The starting design is a 66-residue minibinder that lays two helices across a set of strands and adjoining loops on its target, an OsmC family protein from Eubacteriales. All structures here are models, and the effects on binding are computed estimates that have not been tested by experiment.

Target sequence: MITASQTKTPYCVTITNGDTSVYSDVAKERGGKEKAFRPHEFLCAAYASCFHITLCKLLDKEKLSYEQVIVSVDLDRSVEGQTKFLYQCEIIGAIENAKKEELMKKASRCPIGLSLEQTILFEPFN

Starting binder sequence: GRLSREEQSRLFRDFFRRIQRFSSAVDAAAARLSGEARRRLYRANAPIVQRAFRAFQRLRRRLQRQ

On the binder's first helix, R5 forms salt bridges with target D74 and D76, while F12, F16 and I19 rest against target D74, Q88 and E90, respectively, and S23 hydrogen-bonds to that same E90. On the second helix, Y42, A46 and V49 gather around target I92, and F53 lies against target I70 and E90. Each mutant below is made from, and compared with, the best binder so far, called the parent sequence.

With R5E, F16T and Y42H, all helical positions, predicted binding comes out weaker than for the parent sequence. E5 gives up the arginine's salt bridges and brings a negative charge near target D76, although it pairs with target R77. T16 still meets target Q88, but H42 no longer reaches target I92 as the tyrosine did. Charge repulsion and smaller side chains could both contribute, and the mutations are not adopted.

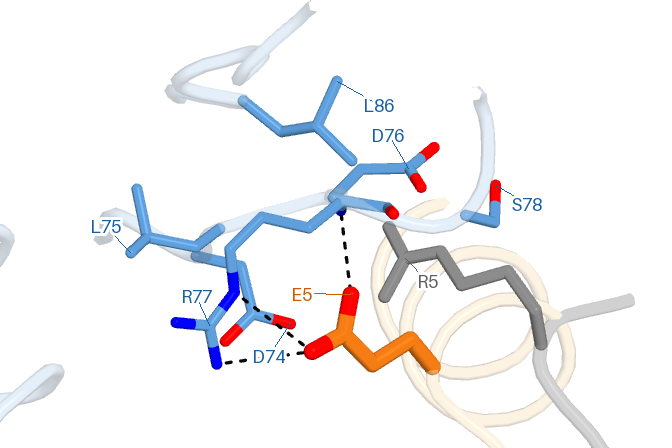
R5E beside target D74, D76 and R77, with the old side chain in gray, the new one in orange and target residues in blue. Dashes in these pictures mark polar contacts in a single prediction; the text counts only contacts that most of the models share.

Comparing S24N with the parent sequence gives a tie in predicted binding. Neither serine nor asparagine at this first-helix position makes lasting contact with the target, so the exchange of small polar residues has little to act on. The parent stays.

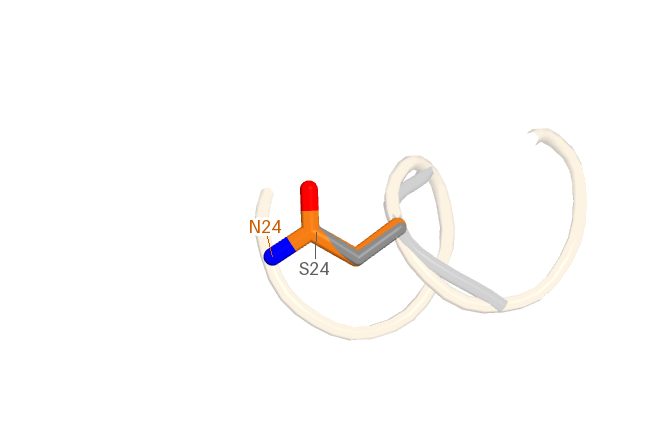
S24N, with no target residue near enough to be drawn.

In terms of binding the target, R5Q, Q20R and A46I together are predicted to make the binder superior to the parent sequence. Q5 replaces the arginine's salt bridges with hydrogen bonds to target D76 and S78. Where Q20 had no persistent partner, R20 forms salt bridges with target E90 and E101 and a hydrogen bond to the backbone of target C89, a natural role for a long cation among acidic residues. On the second helix, I46 keeps the alanine's contact with target I92 and extends to target E67 and Q68.

The pose also shifts. Binder D27 now engages target G93 and K100, while binder S23 loses its hydrogen bond to target E90. The gain cannot be assigned to any one mutation, and all three are carried forward in the new parent sequence.

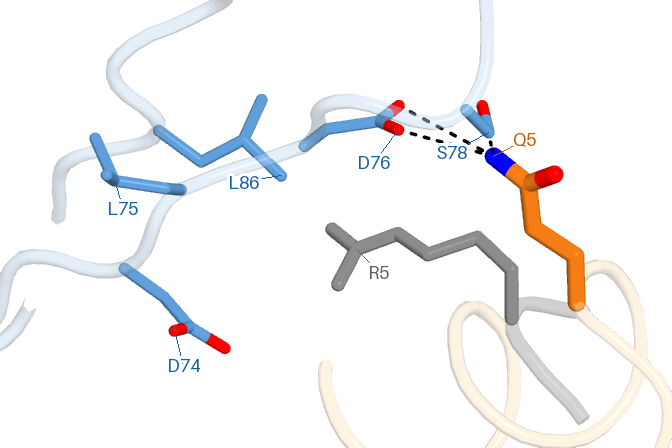
R5Q among target D74, L75, D76 and S78.

Under D27F, R60L and Q66I, predicted affinity falls steeply. The mutant has no reliable modeled placement, so only the former contacts can be described. D27, on the first helix, hydrogen-bonded to the backbone of target G93 and paired with target K100. R60, on the second, paired with target D74, and the terminal Q66 only grazed the target. Hydrophobic side chains cannot reproduce those polar bonds, which may explain the decline. The parent is retained.

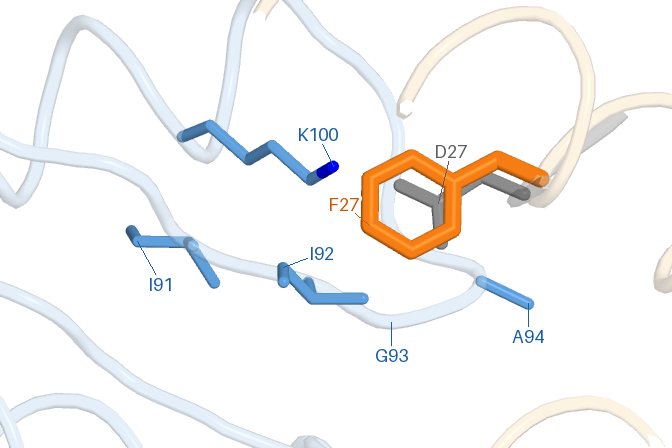
D27F near target G93 and K100, with the mutant laid onto the parent's pose.

With Q5E, modeled binding is about equal to that of the parent sequence, which is kept. Glutamate loses the glutamine's hydrogen bonds to target D76 and S78, resting against the serine and placing like charge near the aspartate. This end of the interface appears forgiving, which hints that repulsion at position 5 was not the main problem in the first mutant.

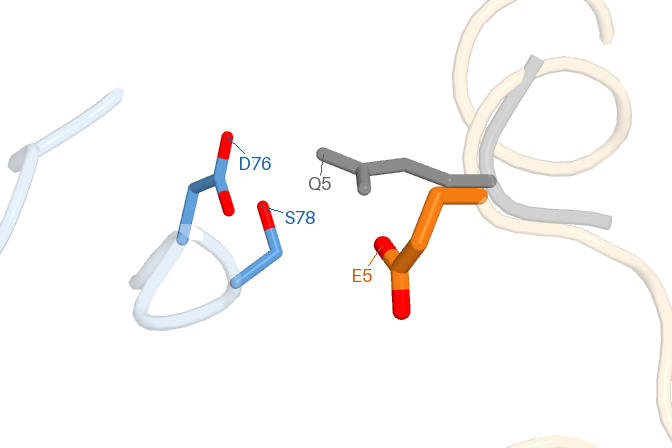
Q5E beside target D76 and S78.

Between I19M and the parent sequence, the predicted advantage in binding goes to the parent. Isoleucine sits against target E90 from the first helix, whereas methionine only brushes it, and binder F53 picks up contact with that glutamate. The flexible, unbranched side chain may fit less snugly, though so small a change in contacts is a thin explanation. I19 stays.

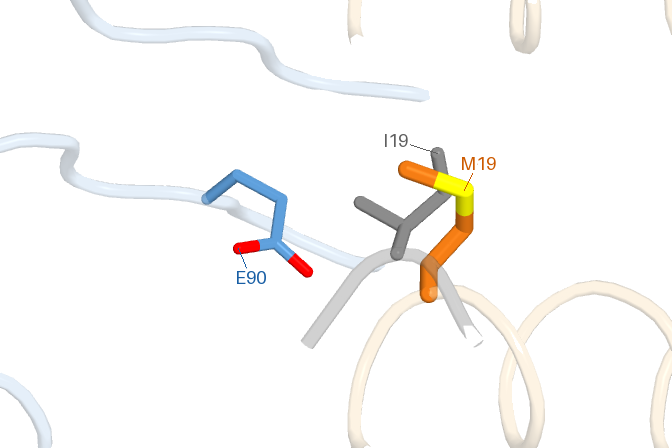
I19M next to target E90.

As a binder of the target, the mutant carrying R60S, R61K and Q66M is expected to be on par with the parent sequence. All three positions disengage. R60 had paired with target D74, and its helical neighbor R61 had bonded to target E41 and the backbone of target A36, while lying near the like-charged target R38. These bonds seem dispensable, perhaps because exposed charges are well satisfied by water. By inference, losing R60 is a less likely cause of the earlier D27F mutant's decline than losing D27. The parent is unchanged.

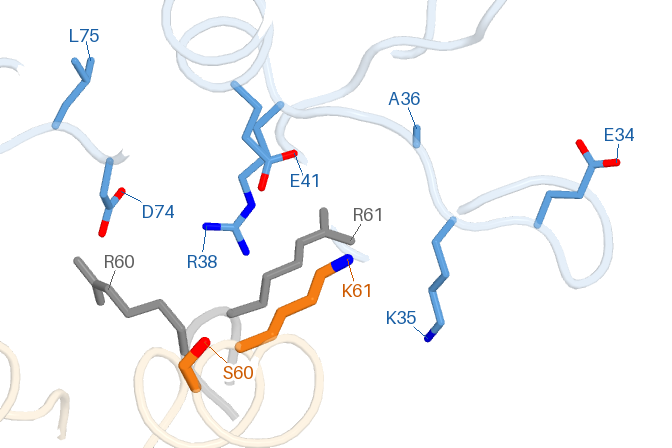
R61K and R60S, with target A36, R38, E41 and D74.

Under S23V, computed affinity for the target goes up. Since the shift in pose, this first-helix serine has only skimmed target E90 and I92. Valine makes firm contact with that isoleucine, joining binder Y42, I46 and V49 around it. Replacing an underused hydroxyl with a small hydrophobic branch probably buries this nonpolar spot more completely. The mutant becomes the parent sequence.

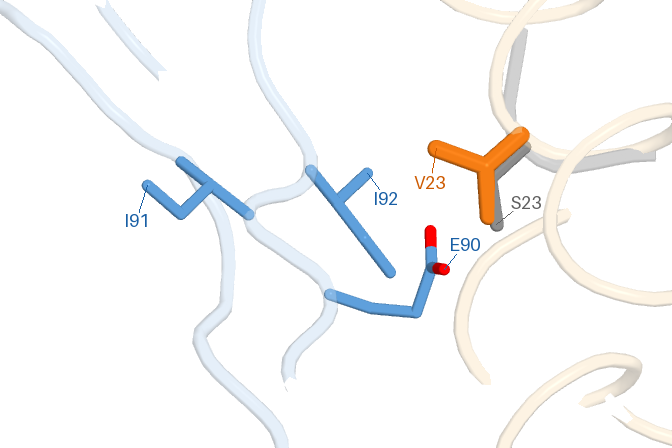
S23V beside target E90, I91 and I92.

With F16T, binding is predicted to be weaker than for the parent sequence. The phenylalanine ring spans target S72 and Q88, but threonine reaches only Q88. Binder F53 gains contact with target Q88 and E90, while binder F12 loses target D74. A broad side chain seems useful for covering these strands, even though the residues beneath it are polar. F16 is retained.

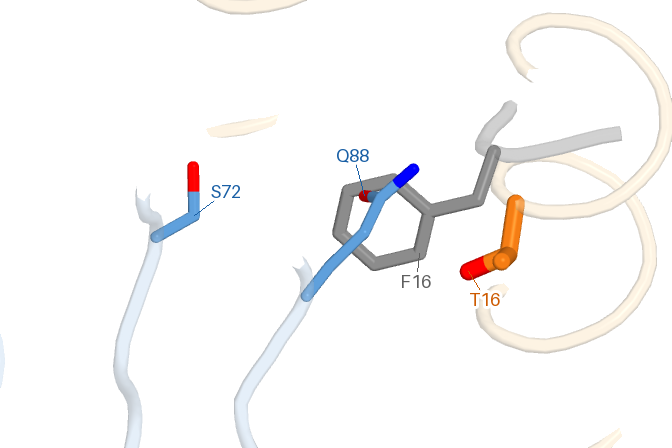
F16T over target S72 and Q88.

Setting S24N, G35P and R40A against the parent sequence yields a draw in modeled binding. N24 just grazes target N97, which the serine did not reach. Position 35 in the connecting loop and position 40 on the second helix stay clear of the target before and after mutation, consistent with the neutral result. None is carried forward.

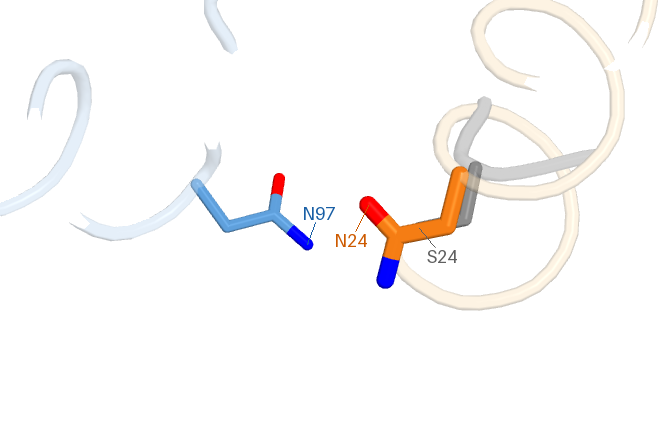
S24N near target N97.

For binding the target, I19M is predicted to leave the binder level with the present parent sequence, which stays in place. As before, methionine loosens the contact with target E90, and binder F53 comes against that residue. The contacts do not explain why the mutation was unfavorable earlier and is neutral now that V23 is present, but neither comparison favors methionine.

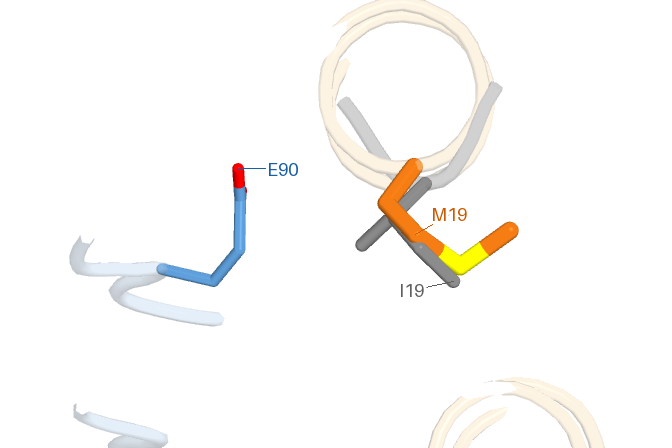
I19M beside target E90 in the V23 background.

Under G1Q, expected affinity holds steady. The first residue lies in a terminal loop and has no lasting contact with the target as either glycine or glutamine, so the added amide finds no partner. G1 is kept.

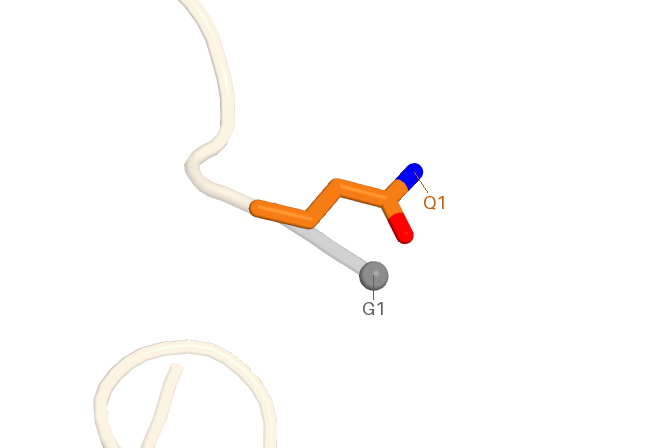
G1Q, with the old binder laid onto the new pose and no target residue close enough to draw.

With F12H, F16Y and D27T, all on the first helix, computed binding comes out far weaker than for the parent sequence. H12 maintains contact with target D74, and Y16 preserves the ring's contacts while adding a hydrogen bond to target S72. T27, however, loses the salt bridge to target K100 and the hydrogen bond to target G93. Binder R20 also lets go of target C89 and E101, and binder Q5 of target D76. The loss of D27 is again a plausible cause, though it is not isolated. The parent stands.

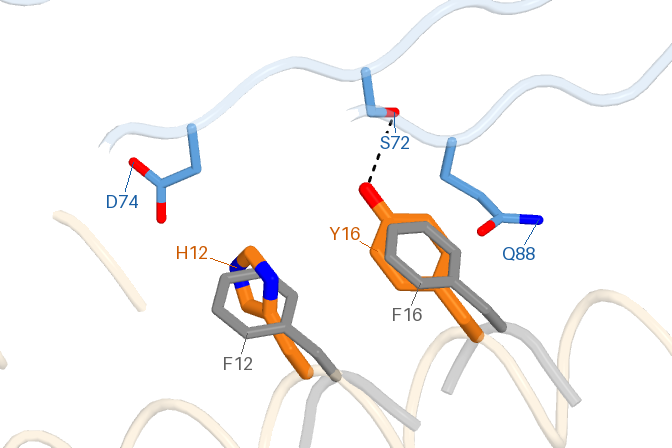
F16Y and F12H against target S72, D74 and Q88.

F16S versus the parent sequence ends with the predicted binding advantage on the parent's side. Serine touches and hydrogen-bonds to target Q88 but gives up target S72. Binder F53 moves against both, and binder F12 trades target D74 for L86. As with threonine, a small polar residue apparently cannot make up for the surface the ring covers, and F16 remains.

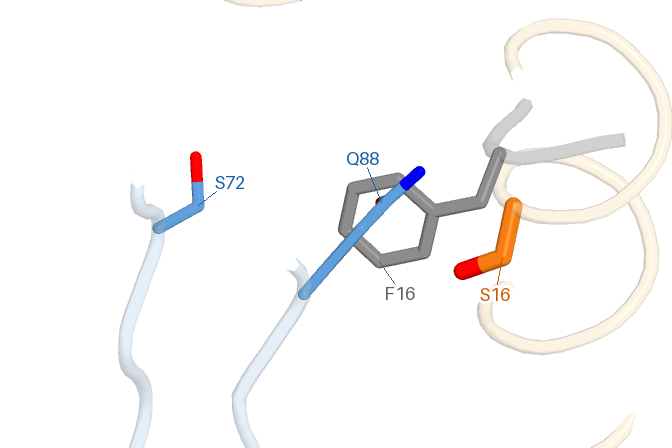
F16S beside target S72 and Q88.

In terms of modeled binding, R20I, I46V and F53K make the binder far inferior to the parent sequence. I20 rests against target Q88 but forfeits the arginine's bonds to target C89, E90 and E101. The shorter V46 loses target E67. On the second helix, K53 keeps the phenylalanine's contact with target I70 and adds a hydrogen bond to target S72 and a salt bridge to target E90. These new bonds appear not to offset the lost arginine and reduced hydrophobic bulk, although the individual effects cannot be separated. The mutant is set aside.

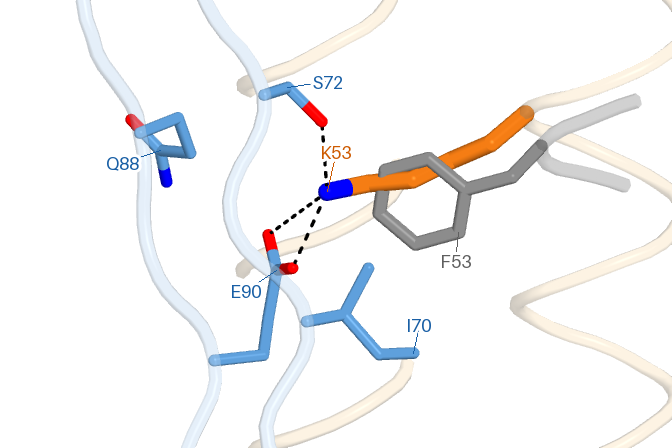
F53K among target I70, S72, Q88 and E90.

Under Y42W, predicted affinity drops sharply. The second-helix tyrosine lies against target E67, I92 and G93 and hydrogen-bonds to the backbone of target A94. Tryptophan retains only E67 and I92, and binder D27 loses its hold on target G93 and K100. The bulkier ring, lacking the hydroxyl, probably unsettles the fit around this target loop. Y42 is kept.

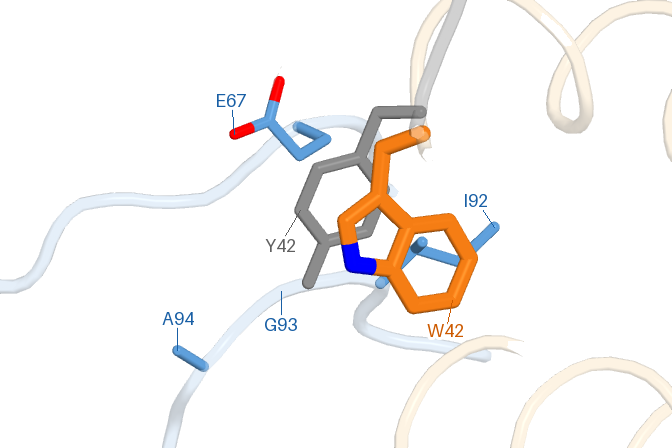
Y42W beside target E67, I92, G93 and A94.

With R20E, binding is expected to be weaker than for the parent sequence. Glutamate finds a hydrogen bond to target Q88, but loses the bonds to target C89, E90 and E101 and sets a negative charge near E90. This isolated reversal supports the inference that the acidic patch is better matched by a cation, and R20 is retained.

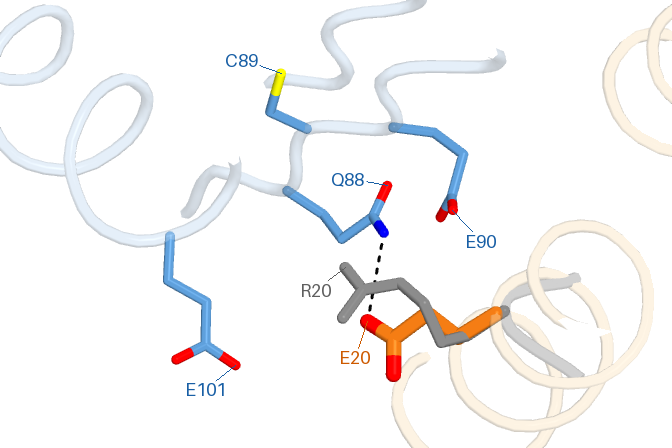
R20E among target Q88, C89, E90 and E101.

The best design overall carries R5Q, Q20R, S23V and A46I. Its interface is modeled with confidence, and it is predicted to bind far better than the starting design.

Final binder sequence: GRLSQEEQSRLFRDFFRRIRRFVSAVDAAAARLSGEARRRLYRANIPIVQRAFRAFQRLRRRLQRQ

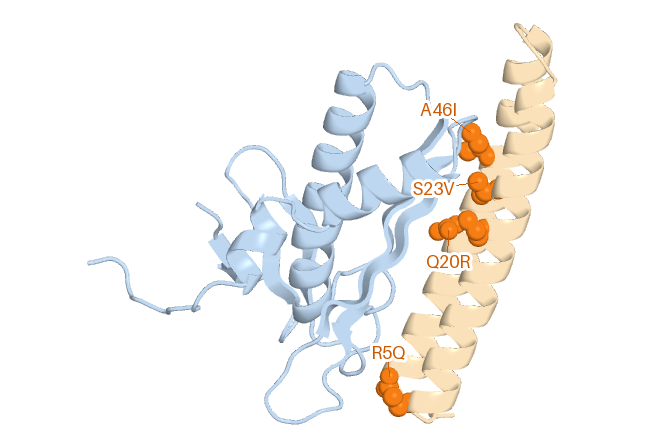
The final complex, with the target in pale blue, the binder in pale orange and the side chains that differ from the start as orange spheres.

For this target, the predictions favor a hydrophobic cluster around target I92, formed by binder V23, Y42, I46 and V49, with polar anchors beside it. Binder position 20 suits an arginine that reaches target E90 and E101. Position 42 suits a tyrosine that bonds to the target's G93–A94 loop, and position 27 appears to need an aspartate facing target K100, although it was only changed alongside other residues. Across the strands, the models prefer a broad ring at binder position 16 over target S72 and Q88, and give no reason to replace binder F12, I19 or F53.

The predictions argue against small polar residues at binder position 16, an acid at 20, tryptophan at 42 and disruption of the bonds made by 27. They are tolerant of the changes tried at positions 1, 24, 35 and 40, of glutamate for glutamine at 5, and of losing the salt bridges at 60 and 61. At this site, a new hydrogen bond or salt bridge seems a poor trade for close packing or an established anchor.